Side-chain substitutions in a minibinder to a bacterial DUF2336 protein

The target was a bacterial DUF2336 domain-containing protein, or possibly one domain of it: MAREVKRMFEKFGEFDSYEEINRAAVAQLAEGDIEAIYIIAEENGLDKEDAEDFCTGAIEELTTAELAAVGKLSLEAKKLELKDIMADWKDLIVEQCMDNRELALAVRKKGKRLEECMGRILKSAFERKEEVPKEIVKAAKLTPPLYMGIPGKAEIKKITEKYYLGDEK

The starting binder had 77 residues: SSSVSIVIVLQIGKILVIITVTDDDYTIRAAKFDPDMSAEELLKIMKNPSPLSLSDLSDNDRDFVESLAEAFRRSRR

The site comprised a target strand, L146 to G149, with its flanking loops, and a helical surface bearing I85, M86, W89, L122 and F126. The binder's first strand paired with the target strand, while its first helix lay against the helical surface. Below, residues numbered 80 or higher belong to the target and all others to the binder.

All structures and binding changes were computed by a predictive model, and none was measured. Each trial was compared with the parent sequence, the best design up to that point.

Trial 1. Computationally, the binder carrying K47P and D61S bound very unfavorably compared with the parent sequence. No reliable pose emerged. D61, in the second helix, had hydrogen-bonded to both the backbone and side chain of target T143, a reach that serine may have lacked. K47 had only grazed the target, but proline could have distorted the first helix.

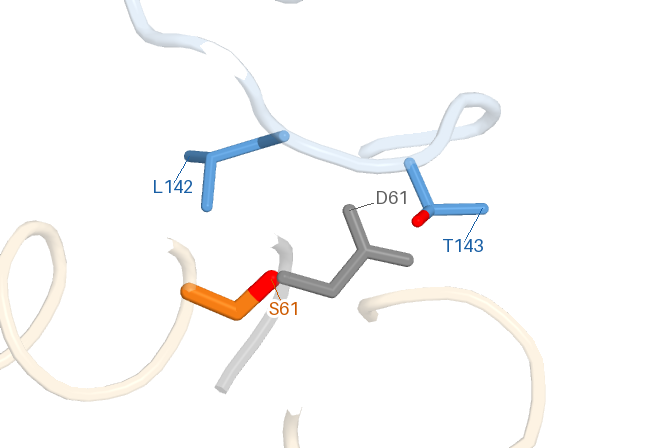
D61S near target L142 and T143, with the old side chain gray, the new one orange and target residues blue. These views use one predicted model apiece and draw its polar contacts as dashes; only those that persist from model to model count as bonds in the text.

Trial 2. The L16Y, P35F, S38D and M46V form was predicted to grip the target much less tightly. In the first helix, M46 had reached target I85, M86 and L122; the shorter valine missed I85. S5 also lost its contacts with I85 and D88. Y16 still met F126, while loop positions 35 and 38 had little contact before or after. A less well filled hydrophobic patch was one plausible cause.

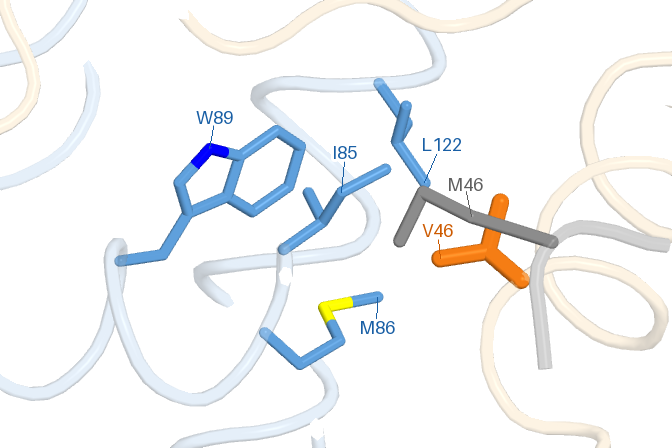
M46V beside target I85, M86, W89 and L122.

Trial 3. With G13F and L43F in place, predicted binding fell sharply. The model could not place the binder with confidence. G13, just past the first strand, had made a backbone hydrogen bond to target P145, and L43 had rested against M86, E115 and L122. An aromatic ring could have crowded either location.

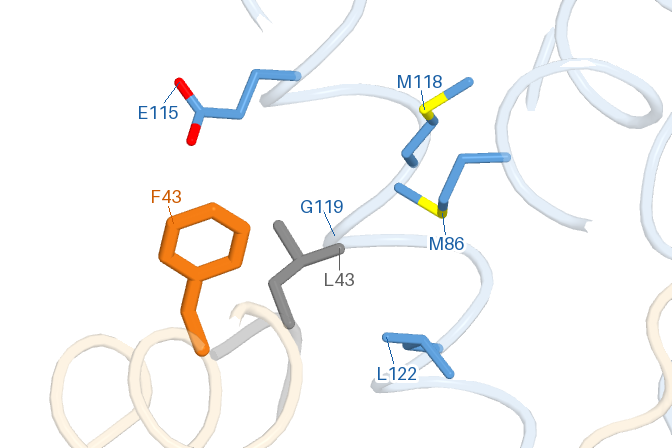
L43F, laid onto the parent's pose, with target M86, E115, M118, G119 and L122.

Trial 4. Computationally, the binder carrying V4F and A39G bound favorably compared with the parent sequence. In the N-terminal loop, V4 had touched only target K153, whereas phenylalanine also reached D88, W89, L92 and I156. G39, in the first helix, merely brushed G119, on which alanine had rested. The ring's coverage of a largely nonpolar patch was the likelier source of the gain. Both substitutions were carried forward.

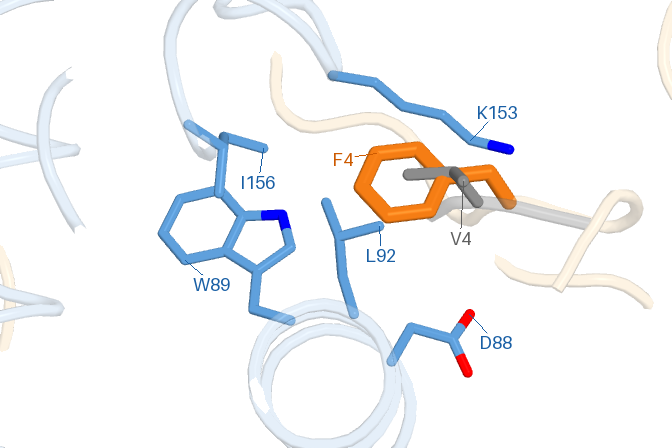
V4F among target D88, W89, L92, K153 and I156.

Trial 5. The I8V and L16P form held the target far less tightly in the model. On the first strand, valine kept the contact with target I150 but lost M148. P16 still touched F126, yet M37 and L42 no longer did, and F33 lost K129. Proline lacks a backbone NH and may have disturbed the second strand, displacing these residues.

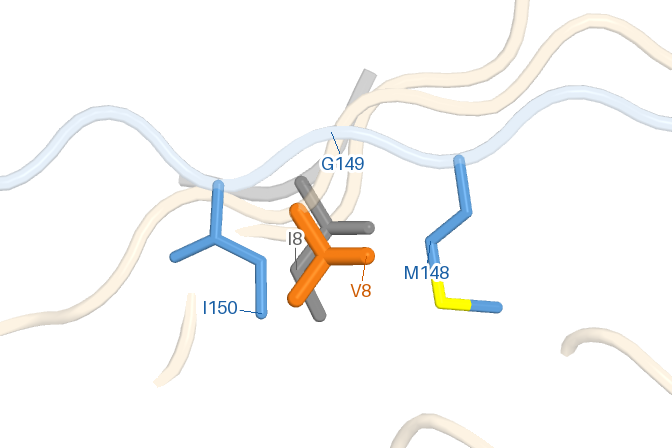
I8V beside target M148, G149 and I150.

Trial 6. With F4V, S5T, I15T and R29I in place, computed binding fell. Restoring valine at position 4 reduced five packing partners to a glancing contact with target D88. T5 kept serine's interactions and added a hydrogen bond to the I85 backbone. Strand residues T15 and I29 made no lasting contact, although the latter removed a positive charge near K83. The result supported the value of F4 without isolating it.

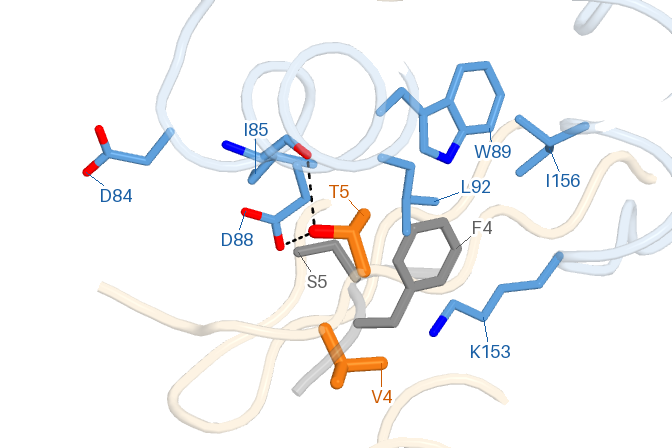
S5T and F4V with target D84, I85, D88, W89, L92, K153 and I156.

Trial 7. Computationally, the binder carrying F4M and M46P bound unfavorably compared with the parent sequence. M4 touched only target K153, suggesting that a flexible hydrophobic chain was a poor replacement for the ring. P46 lost M86 and L122 and may have strained its helix. A new salt bridge between K47 and D84 did not appear to compensate.

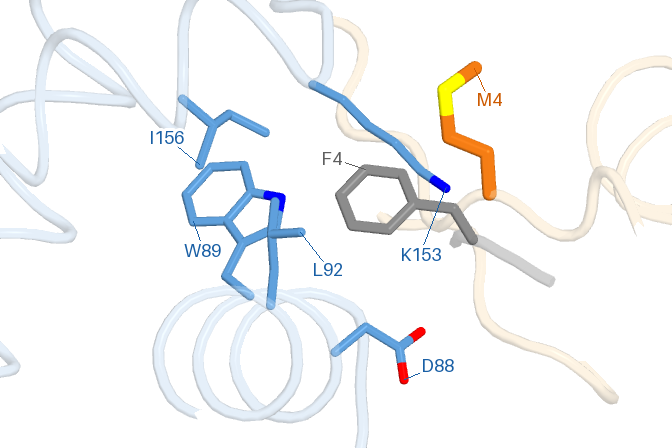
F4M with target D88, W89, L92, K153 and I156.

Trial 8. The F33E and L42F form had a weaker predicted grip on the target. In the loop before the first helix, E33 still touched target F126 but lost K129, with no salt bridge despite the opposite charges. F42 kept L122 and F126 and added K123, while M37 lost F126. Extra charge or bulk may have upset the hydrophobic cluster around that ring.

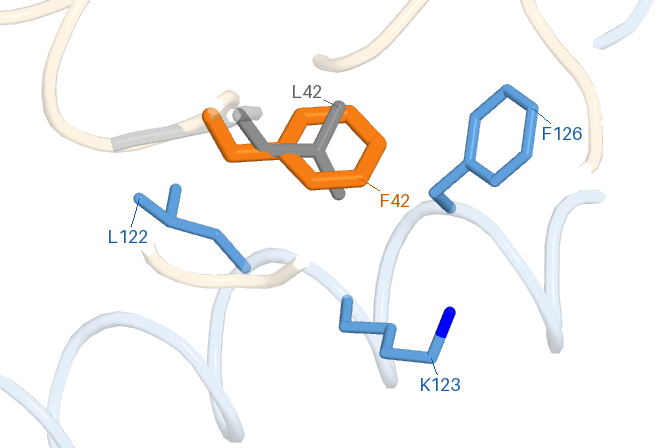
L42F beside target L122, K123 and F126.

Trial 9. With S5G, T20S, D34R and F72Y in place, predicted binding rose. G5 gave up serine's side-chain contacts with target I85 and D88 but kept the backbone hydrogen bond to D88. S20 still met I85, R34 only skimmed F126, and Y72 preserved the contact with I150. Elsewhere, V7 gained P151 and K47 gained M86. Glycine may have let the loop settle more comfortably, but the contacts offered no clear explanation. All four substitutions were retained.

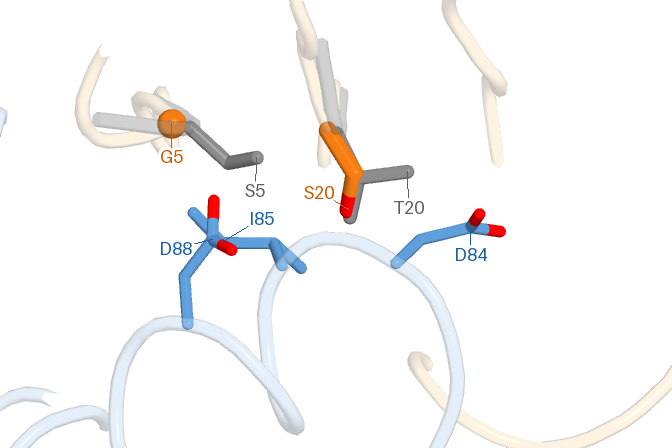
S5G and T20S near target D84, I85 and D88.

Trial 10. Computationally, the binder carrying V9R and T22R bound far less favorably than the parent sequence. Its position on the target became uncertain. V9 had lain against F126 while its backbone paired with G149, so arginine probably forced a long, charged chain into a snug nonpolar space. T22, on the second strand, had touched D84, but any attraction between that aspartate and R22 could not be assessed.

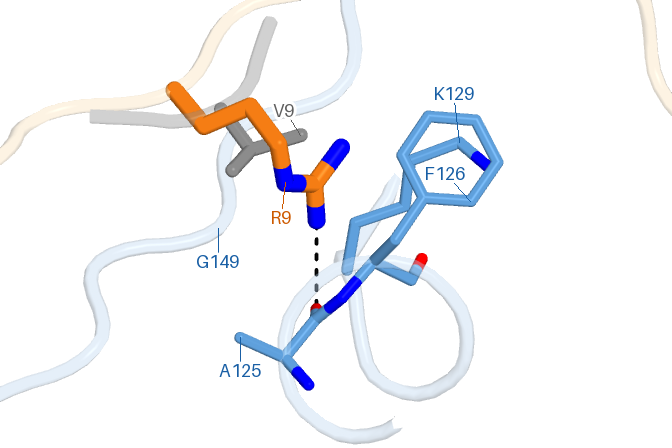
V9R with target A125, F126, K129 and G149.

Trial 11. The I6L, M37V, S38N and D61T form was expected to grip the target much less tightly. T61 lost both hydrogen bonds to target T143 and only grazed L142, and I12 also lost T143. By contrast, V37 kept methionine's contacts with K123 and F126, N38 stayed peripheral, and L6 settled against I150. As in trial 1, a small neutral side chain may have failed to secure the T143 loop.

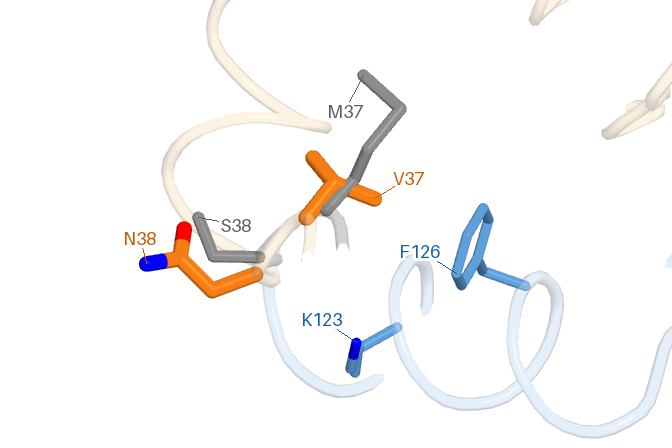
M37V and S38N near target K123 and F126.

Trial 12. With V7L and R76L in place, modelled binding rose. On the first strand, leucine kept target W89 and P151 and exchanged I85 for L122, although M46 also lost I85. Its greater length plausibly carried it deeper into the hydrophobic surface. Position 76, at the end of the second helix, made no steady contact in either form, so any effect there was presumably indirect. Both substitutions entered the parent sequence.

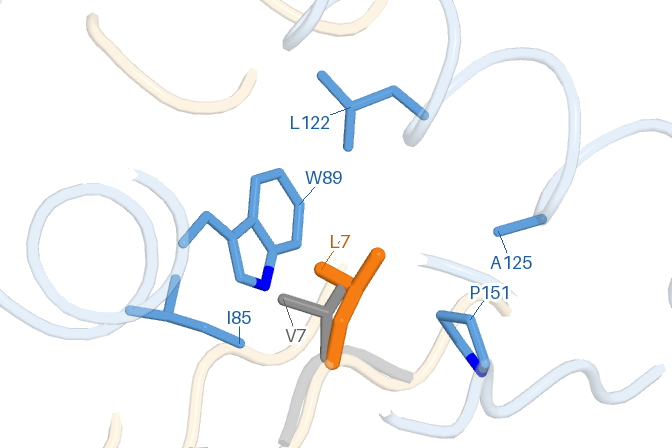
V7L among target I85, W89, L122, A125 and P151.

Trial 13. Computationally, the binder carrying G5T and M46I bound unfavorably compared with the parent sequence. T5 added packing and hydrogen bonds at target I85 and D88, but its backbone bond to D88 disappeared, and F4 lost D88 and W89. I46 kept methionine's partners, M86 and L122. The new polar contacts may have come at the expense of the seating of F4.

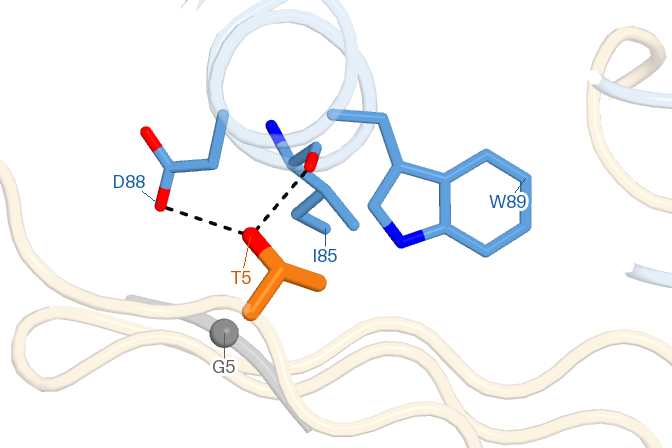
G5T beside target I85, D88 and W89.

Trial 14. The G5H, F33W, M37W and N60Y form gripped the target far less tightly in the prediction. H5 added contacts with target D84, I85 and D88, and both tryptophans kept their predecessors' partners. In the second helix, however, Y60 merely rested on K141, whose backbone asparagine had hydrogen-bonded. V9 also lost F126, and K47 lost M86. Crowding near F126 and the missing hydrogen bond were both possible causes.

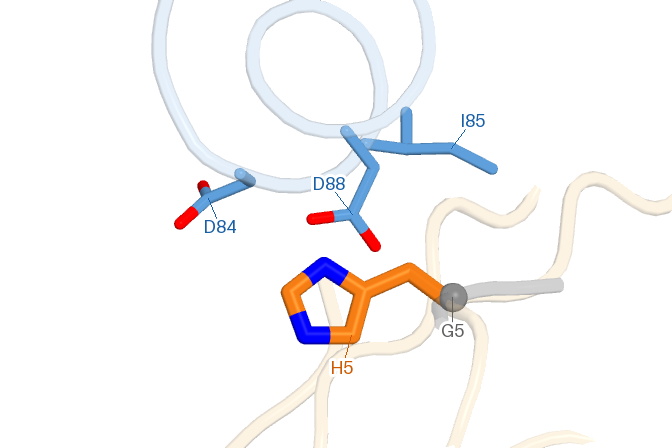
G5H beside target D84, I85 and D88.

Trial 15. With I6D and D61H in place, computed binding fell steeply. H61 lay against target L142 and T143 but made neither of aspartate's hydrogen bonds. D6 brought a charge to the first strand, close to nonpolar I85, I150 and P151. Meanwhile, L7 lost L122, V9 lost F126 and I12 lost T143, suggesting that the whole strand sat less well.

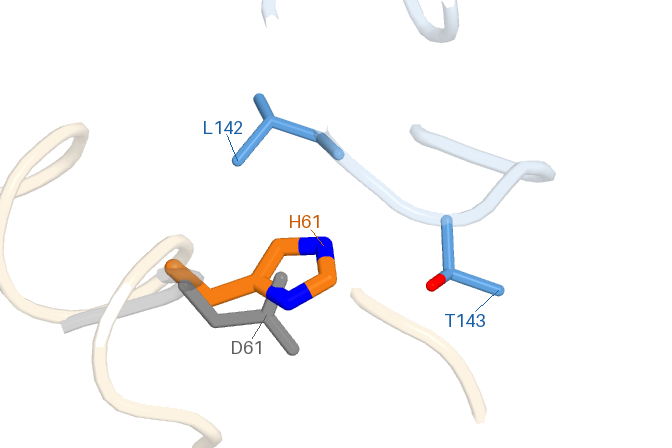
D61H beside target L142 and T143.

Trial 16. Computationally, the binder carrying G13I and N60S bound very unfavorably compared with the parent sequence. No dependable arrangement of the complex was found. G13 had formed backbone hydrogen bonds with target T143 and P145. Together with trial 3, this suggested that the turn needed glycine's small size or backbone freedom. Serine may also have been too short to reach the K141 backbone.

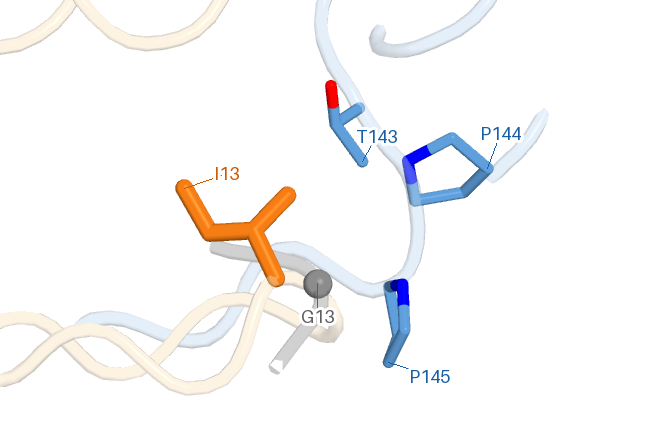
G13I, laid onto the parent's pose, with target T143, P144 and P145.

The best design overall came from trial 12 and combined V4F, S5G, V7L, T20S, D34R, A39G, F72Y and R76L. It had a confidently modelled interface and was predicted to bind far better than the starting binder.

Its sequence was: SSSFGILIVLQIGKILVIISVTDDDYTIRAAKFRPDMSGEELLKIMKNPSPLSLSDLSDNDRDFVESLAEAYRRSLR

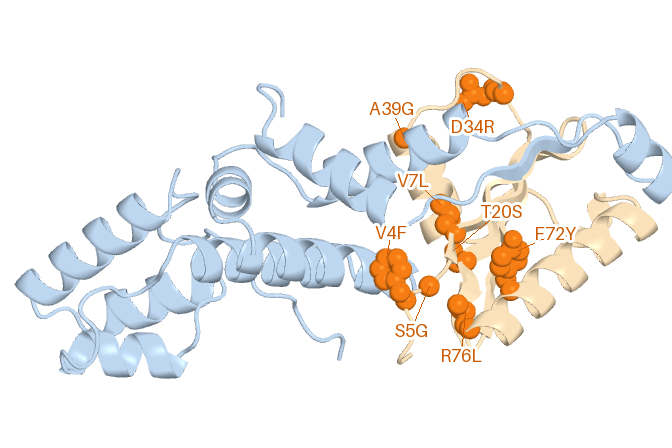
The final complex, with the target pale blue, the binder pale orange and side chains that differ from the start shown as orange spheres.

Because substitutions always came in groups, the preferences at individual positions remained inferences. The predictions favored a binder strand paired through V9, Q11 and G13 with target G149, Y147, P145 and T143, with nonpolar I8, L10 and I12 covering I150, M148 and L146. At one end, they favored phenylalanine at position 4 against W89, L92 and I156, followed by glycine at 5 and leucine at 7. At the other, they favored glycine at 13, with the short polar side chains of N60 and D61 hydrogen-bonding to K141 and T143. The helical surface around M86, L122 and F126 was best served by hydrophobic residues of the original sizes: V9, L16, F33, M37, L42, L43 and M46.

The predictions argued against proline within the binder's helices and strands, charge at positions 6, 9 and 33, bulky residues at 13, extra bulk around target F126, and replacement of F4, N60 or D61.